Target: GST N-terminal domain-containing protein from Oceanospirillaceae.

Target sequence: MKYALYYYDSCPFCQRVLRVLPNVNVPVEKRNVAQHAHFRNEQYAATHRTTVPCLLIEDGDQQQWMFESADIIRYLQTL

Starting nanobody (numbered sequentially along the chain): ELQLVESGGGLVQAGGSLTVSCAASGRTIRLFPLAWSRQAPGKERELVAGILGERLAKYADTVKGRFTISRDNAKNTLYLQMNSLKPEDTAMYYCAATQVGSLLREGDYTYWGQGTQVTVSG

The predicted pose of the binder on its target:
């Protein structure tokens, strides 16, 4: 399982997720979409959405793109 | 391609219990948020339960305390245990899954089964 968070710093909902990351028991890669257009482009290509926060969950060749900060936080806290 | 097939529907008396199942094939359900939705005659489809991972369940207020959603990733199967059934629970019950979206938004679910009929007689 690999985890990546798509976010930008001034997003209040993103900050809610970022605040819990230090206590999450798995590595979560941070992908700042404001600093790196490639991350924004890959999120849009996969989801047709630009909203953040968005959590990418990968296992081998399977992906899940999760939206809504409350759902993301709940999921990360079960890991 | 992920395929979902519901089973276990039937006729049950008010106050009774029933478990419906959703067998998945083509892909593992392990990474999918999963849900049960229902559609009564003449009504819009409504989410009644959703599950994220193994333990994070959410329920519509109309079924909370009576319904339990669960999943078995090893069997590639989703379940809905329905207790204290009421005539208003009568509907076609659909299993749903998504790769993109949020747990409790009906419109985010892109994989759907054909449904299993649950009829509660009073």
């Amino acid at each position: 399982m690999k985890y990546a968070l798509y976010y930008y710093d001034s997003c209040p909902f993103c900050q809610r997720v970022l605040r819990v990351l230090p206590n999450v028991n798995v590595p979560v890669e941070k992908r700042n979409v404001a600093q790196h257009a490639h991350f924004r482009n890959e999120q849009y290509a996969a989801t047709h959405r630009t909203t953040v926060p968005c959590l990418l969950i990968e296992d081998g060749d399977q992906q899940q793109w999760m939206f809504e900060s409350a759902d993301i936080i709940r999921y990360l806290q079960t890991l | 391609e992920l395929q979902l097939v519901e089973s276990g529907g039937g006729l049950v008396q008010a106050g009774g219990s029933l478990t419906v199942s959703c067998a998945a094939s083509g892909r593992t359900i392990r990474l999918f948020p999963l849900a049960w939705s229902r559609q009564a005659p003449g009504k819009e489809r409504e989410l009644v339960a959703g599950i994220l991972g193994e333990r994070l369940a959410k329920y519509a207020d109309t079924v909370k305390g009576r319904f339990t959603i669960s999943r078995d990733n090893a069997k590639n199967t989703l379940y809905l245990q329905m207790n204290s059934l009421k005539p208003e629970d009568t509907a076609m019950y659909y299993c749903a899954a998504t790769q993109v979206g949020s747990l409790l938004r009906e419109g985010d679910y892109t994989y759907w089964g054909q449904g299993t009929q649950v009829t509660v007689s009073g």

All structures and outcomes here were predicted by a model, and none was tested experimentally.

## Variant 1: Asp108Glu

Asp108, in the binder's CDR3, formed a salt bridge with target Arg49. With glutamate there, predicted affinity fell, and the starting design remained the running best. No reliable binding mode emerged. Since the charge was unchanged, side-chain length probably mattered.

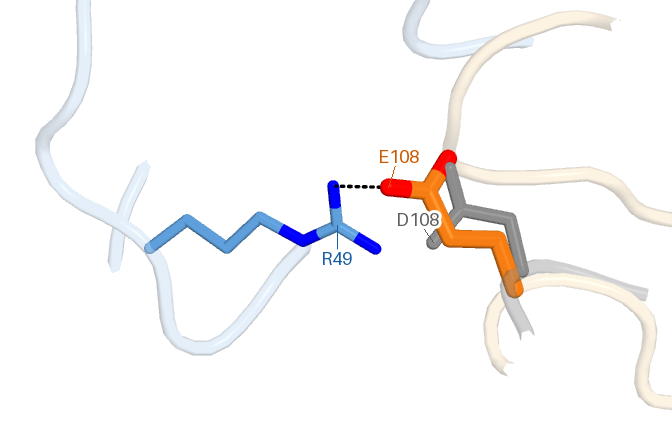
Asp108Glu beside target Arg49, with the old side chain in gray, the new one in orange and target residues in blue. Each close-up shows one of several predicted models, with close polar atoms joined by dashes; the text counts only contacts that most of the models share.

## Variant 2: Gly101Asn/Arg105Leu

In CDR3, Gly101 made backbone hydrogen bonds with target Trp65 and Phe67, while Arg105 formed a salt bridge with target Glu68. The double mutant underperformed in silico and could not be placed with confidence. Crowding of the paired backbones, loss of the charge pair, or both could have been responsible.

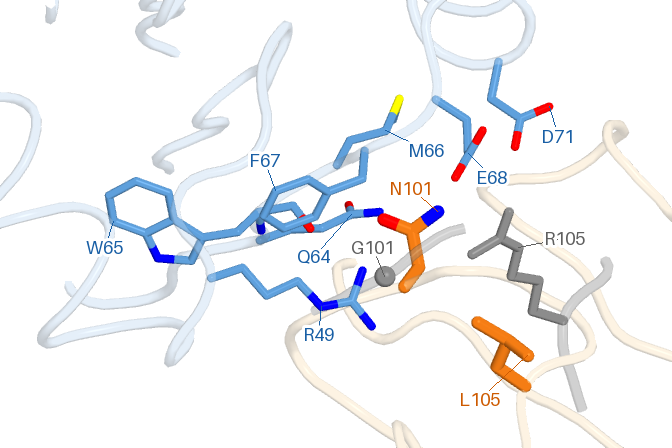
Gly101Asn/Arg105Leu with target residues including Trp65, Phe67 and Glu68.

## Variant 3: Arg27Lys

Arg27 in CDR1 only grazed target Gln62. Lysine left predicted affinity essentially unchanged and was not kept. It made the same glancing contact, suggesting that this peripheral site accepted either basic residue.

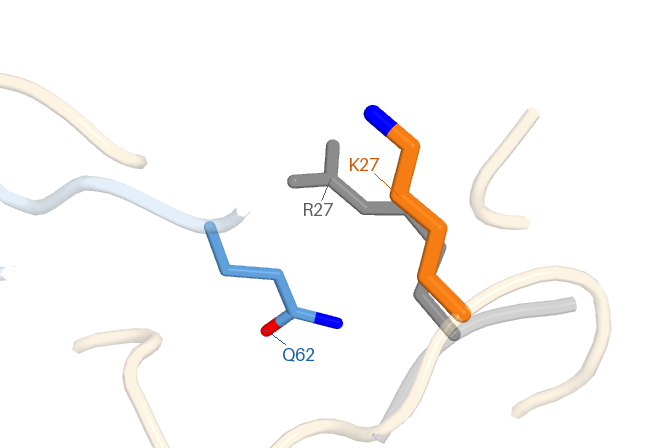
Arg27Lys beside target Gln62.

## Variant 4: Thr98Val/Ser102Ile

In CDR3, Thr98 had no lasting contact with the target, and Ser102 rested against target Glu68. Making both hydrophobic brought a predicted loss, with no dependable model of the complex. Isoleucine may have been a poor neighbor for the carboxylate, though its effect was not isolated.

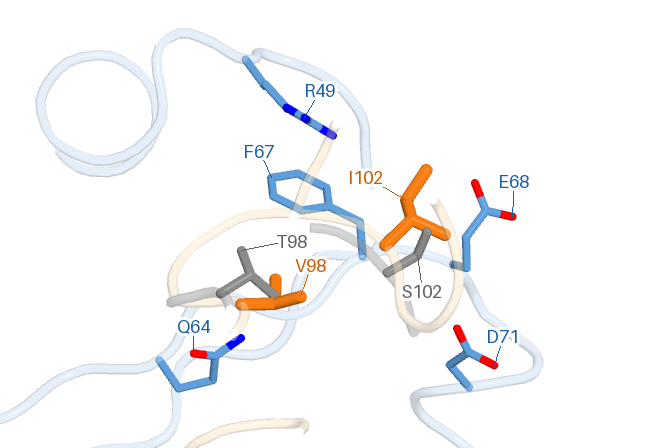
Thr98Val/Ser102Ile with target residues including Gln64, Phe67 and Glu68.

## Variant 5: Val100Thr

Val100 in CDR3 sat against target Thr47, Trp65 and Phe67. The modelled interaction got weaker with threonine, and the binder's placement became uncertain. The two side chains are similar in shape, so the likely cost was putting a hydroxyl into a largely aromatic patch.

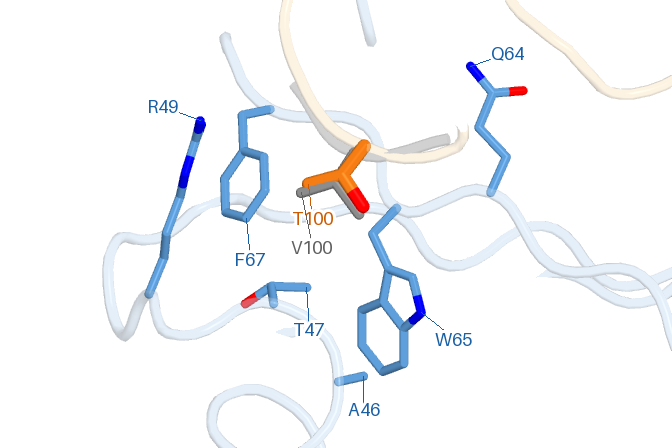
Val100Thr with target residues including Thr47, Trp65 and Phe67.

## Variant 6: Gln99Leu/Ser102Gln

Gln99 in CDR3 hydrogen-bonded to the backbone of target Gln63 and paired its own backbone with target Trp65. Binder Ser102 touched target Glu68. Predicted affinity rose sharply, and this variant became the running best.

Leu99 kept the backbone pairing and traded the Gln63 bond for packing against target Gln64. Gln102 lay against target Phe67 and Glu68, hydrogen-bonding to the latter. Binder Leu31 also gained contact with target Gln63 and Gln64, and binder Leu52 with target Asp71. A closer overall fit may explain the gain, but neither mutation could be credited alone.

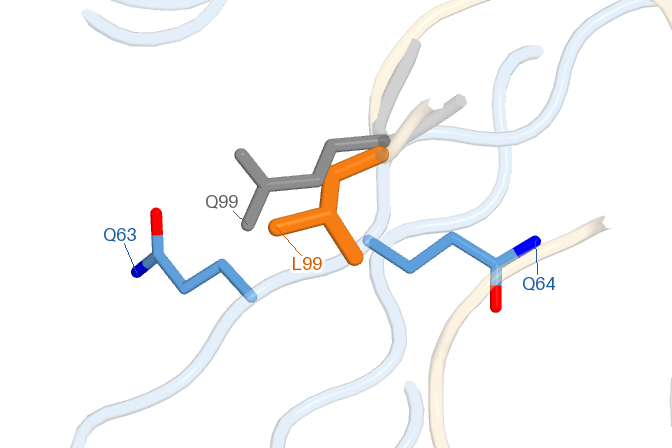
Gln99Leu beside target Gln63 and Gln64.

## Variant 7: Arg55Thr/Gln102Gly

Arg55 in CDR2 had no consistent partner, whereas binder Gln102 engaged target Phe67 and Glu68. This variant was expected to be a weaker binder than the running best. Thr55 stayed unengaged, and Gly102 only brushed target Phe67, Glu68 and Asp71. Losing the side chain at 102 plausibly outweighed gains elsewhere, including a salt bridge from binder Arg105 to target Glu68.

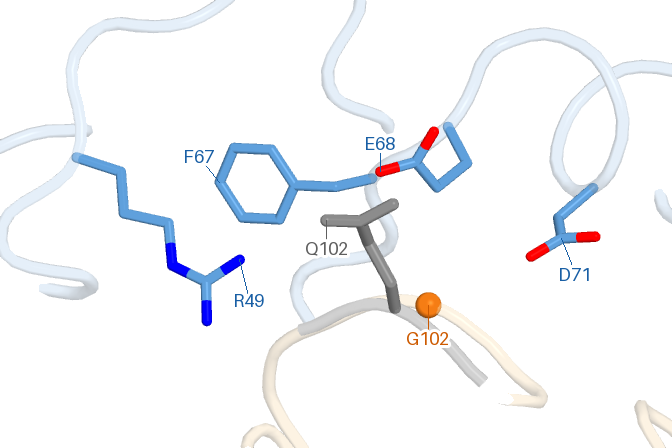
Gln102Gly with target Arg49, Phe67, Glu68 and Asp71.

## Variant 8: Arg30Ser/Pro33Val

In CDR1, Arg30 formed a salt bridge with target Asp59, and Pro33 leaned on target Gln64. The variant performed about as well as the running best in silico and was not adopted. Ser30 had no stable contact, Val33 scarcely reached Gln64, and some packing was lost elsewhere. The salt bridge may have been dispensable, unless the mutations offset each other.

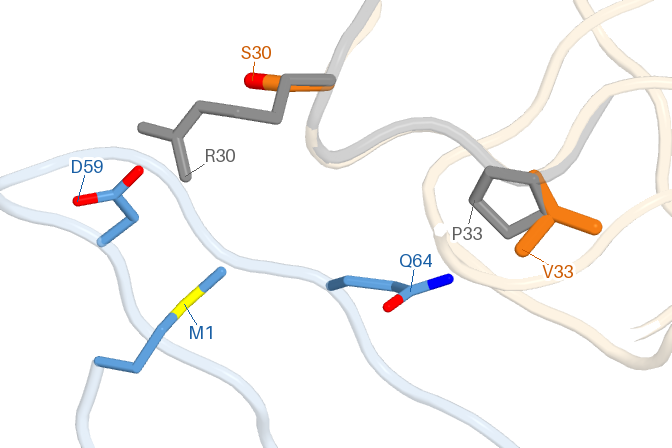
Arg30Ser/Pro33Val with target Met1, Asp59 and Gln64.

## Variant 9: Leu56Ser/Gly101Leu

Leu56 in CDR2 lay along a target helix at Arg74, Tyr75 and Thr78, and binder Gly101 paired with the target backbone. The predicted loss was large, and no convincing complex formed. Serine may have given up helix packing while leucine crowded the backbones, but their contributions could not be separated.

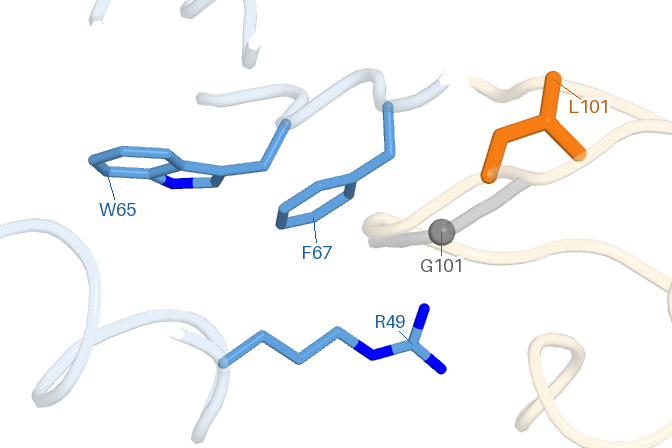
Gly101Leu with target Arg49, Trp65 and Phe67.

## Variant 10: Leu31Ile/Gln102Gly

Leu31 in CDR1 nestled among target Met1, Ile57, Asp59 and Gln62 to Gln64, while binder Gln102 met target Phe67 and Glu68. The modelled interaction got much weaker. Ile31 kept the same partners, Gly102 made only faint contact, and other contacts shifted. The drop exceeded that of variant 7, which shared Gln102Gly, hinting at a cost of isoleucine that its contacts did not explain.

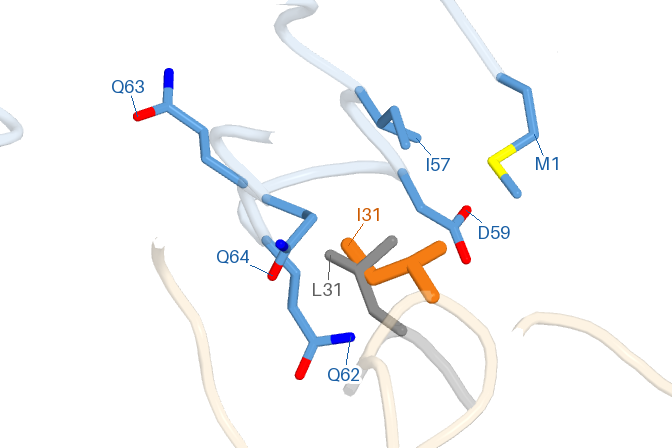
Leu31Ile with target Met1, Ile57, Asp59 and Gln62 to Gln64.

## Variant 11: Gln102Ser

Binder Gln102, which touched target Phe67 and hydrogen-bonded to target Glu68, was returned to serine. Predicted affinity fell. Serine retained only the packing against Glu68, so glutamine's reach appeared useful in this background.

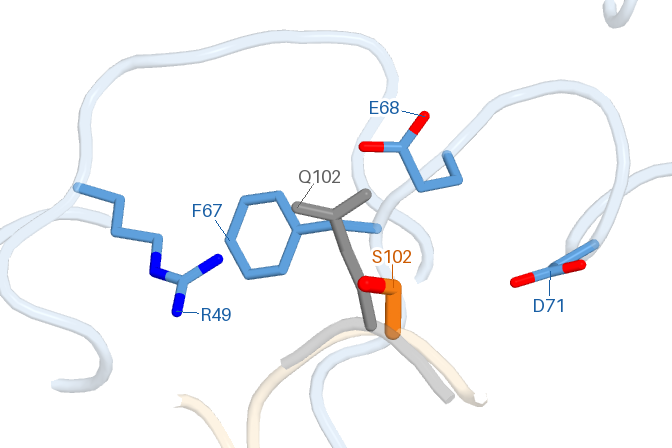
Gln102Ser with target Arg49, Phe67, Glu68 and Asp71.

## Variant 12: Pro33Leu

Pro33 in CDR1 rested on target Gln64. Leucine gave a predicted gain and joined Gln99Leu/Ser102Gln in the running best. It also packed against Gln64, and the backbone of binder Leu31 gained a hydrogen bond to that residue. A longer side chain and a less constrained loop may have helped together, since the shorter valine had brought no gain alongside Arg30Ser.

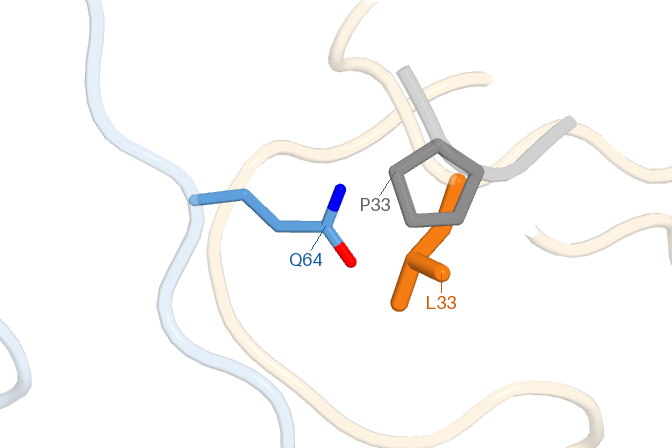
Pro33Leu beside target Gln64.

## Variant 13: Leu99Tyr/Gly101Trp

Binder Leu99 and Gly101 both made backbone hydrogen bonds to target Trp65, and Gly101 also to target Phe67. With aromatic residues at both sites, the variant underperformed badly in silico. Its binding mode was unresolved, possibly because the rings kept CDR3 away from the target strand.

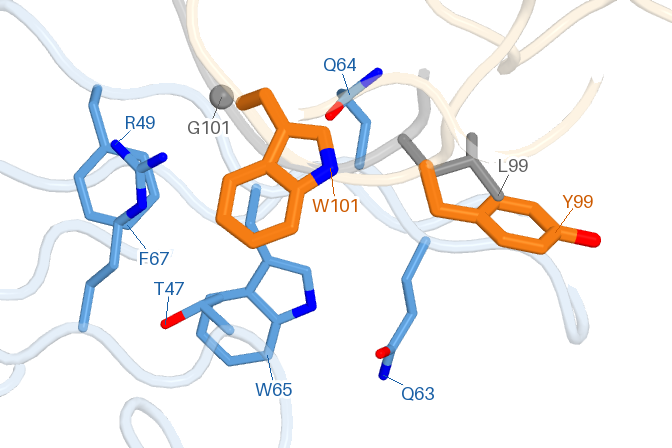
Leu99Tyr/Gly101Trp with target residues including Gln64, Trp65 and Phe67.

## Variant 14: Gly101Ser

Binder Gly101, paired with target Trp65 and Phe67, was mutated alone. Predicted affinity fell steeply. Serine preserved the backbone hydrogen bonds, so the contacts did not explain the loss. The site may have required glycine's small size or its conformational freedom.

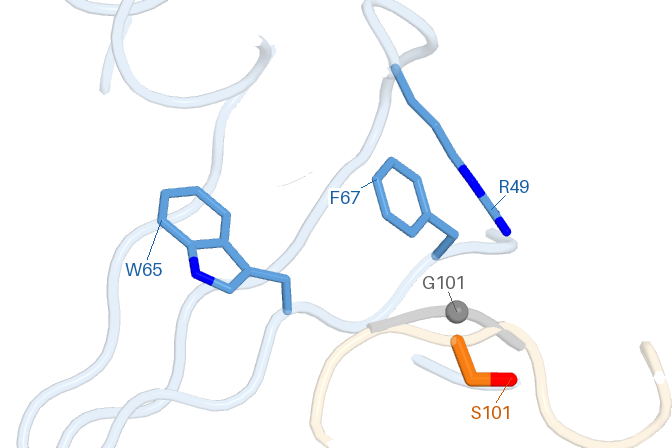
Gly101Ser with target Arg49, Trp65 and Phe67.

## Variant 15: Gly101Pro

Proline replaced the same glycine opposite target Trp65 and Phe67. The result was expected to be a far weaker binder and had no trustworthy placement. Proline lacks an amide hydrogen and restricts the backbone, which probably added to the cost of any side chain here.

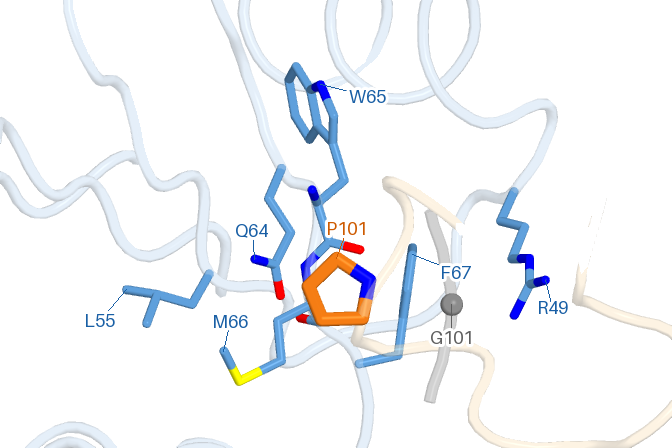
Gly101Pro laid onto the earlier design's pose, with target residues including Trp65, Met66 and Phe67.

## Variant 16: Gln102Ser

With Leu33 present, binder Gln102 touched target Phe67 and Glu68 without a hydrogen bond. Reverting it to serine outperformed in silico, leaving Pro33Leu/Gln99Leu as the running best.

Ser102 packed against Glu68. New contacts joined binder Leu31 to target Glu58, binder Arg55 to target Thr78, and the backbone of binder Thr98 to target Gln64, while binder Leu52 and Leu56 lost some helix packing. The same mutation had been a predicted loss in variant 11. Perhaps glutamine was worth its bulk only while it hydrogen-bonded to Glu68.

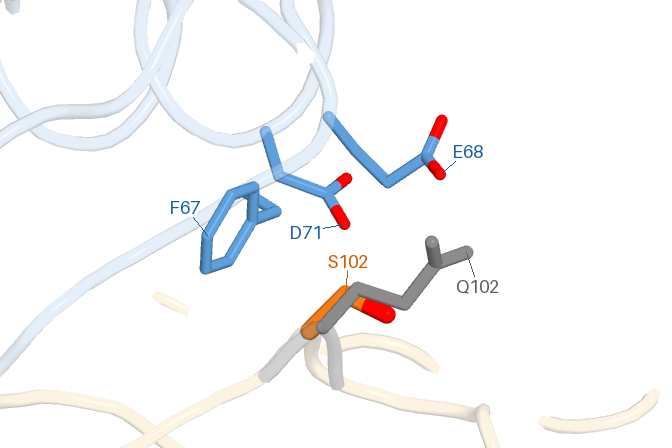
Gln102Ser with target Phe67, Glu68 and Asp71.

## Variant 17: Leu31Tyr

Binder Leu31 contacted target Met1, Glu58, Asp59, Gln62 and Gln63, and its backbone bonded to target Gln64. Tyrosine weakened the modelled interaction. It hydrogen-bonded to Asp59 but lost Glu58, Gln63 and Gln64, and binder Thr98 also lost its bond to Gln64. The ring was probably too large to sit as leucine had.

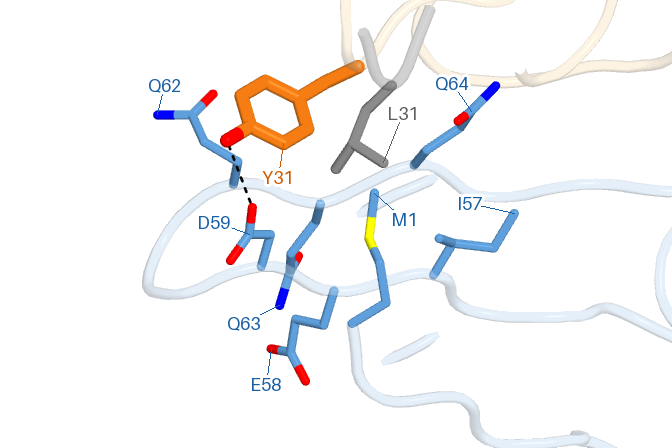
Leu31Tyr with target residues including Met1, Asp59, Gln62 and Gln64.

## Variant 18: Asp108Asn

Binder Asp108 still formed its salt bridge with target Arg49. Asparagine produced a predicted loss and was not kept. It hardly touched Arg49. Together with Asp108Glu, this suggested that both the charge and the length of aspartate mattered.

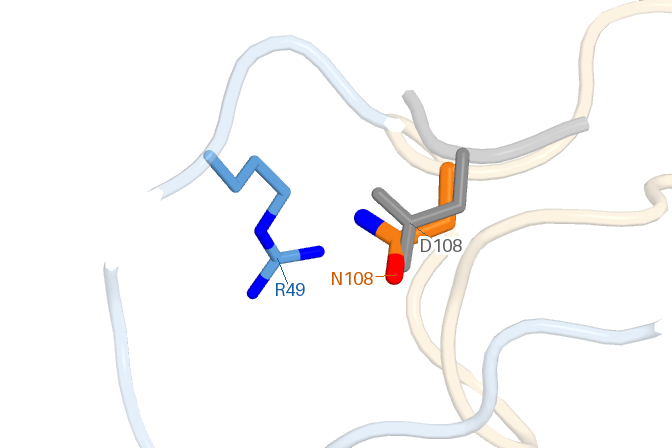
Asp108Asn beside target Arg49.

## Final design

The overall best was variant 16, which carried Pro33Leu/Gln99Leu. Its interface was confidently modelled, and it was expected to be a much stronger binder than the starting design.

Final sequence: ELQLVESGGGLVQAGGSLTVSCAASGRTIRLFLLAWSRQAPGKERELVAGILGERLAKYADTVKGRFTISRDNAKNTLYLQMNSLKPEDTAMYYCAATLVGSLLREGDYTYWGQGTQVTVSG

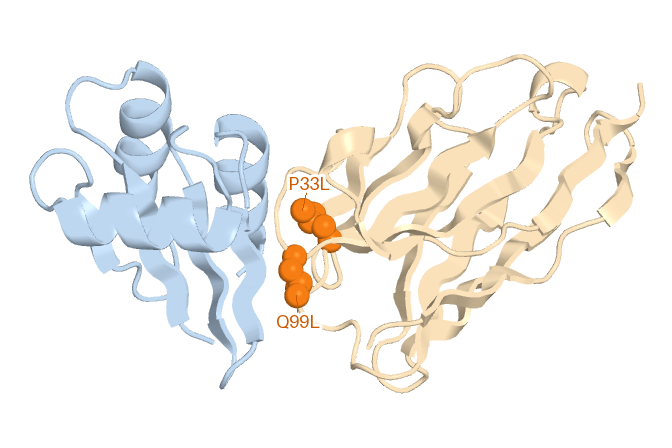
The final complex, with the target in pale blue, the binder in pale orange and side chains that differ from the start as orange spheres.

## What the target wants

The predictions favored a CDR3 whose backbone paired with target Trp65 and Phe67, with leucine at binder position 99, nonpolar valine at 100 and, above all, glycine at 101. They also favored a short acidic residue at 108 facing target Arg49. At 102, a polar side chain suited target Glu68, with serine or glutamine preferred depending on the residue at 33.

In CDR1, leucines at 31 and 33 were favored against the target stretch from Glu58 to Gln64. Binder Leu52 and Leu56 covered the area around target Tyr75, and binder Lys58 and Arg105 paired with target Asp71 and Glu68 respectively, though none of these was tested alone.

The predictions argued against any side chain at binder position 101, a hydroxyl at 100, tyrosine at 31, and a longer or neutral residue at 108. Glycine or isoleucine at 102 also looked unfavorable, but each appeared only alongside another mutation.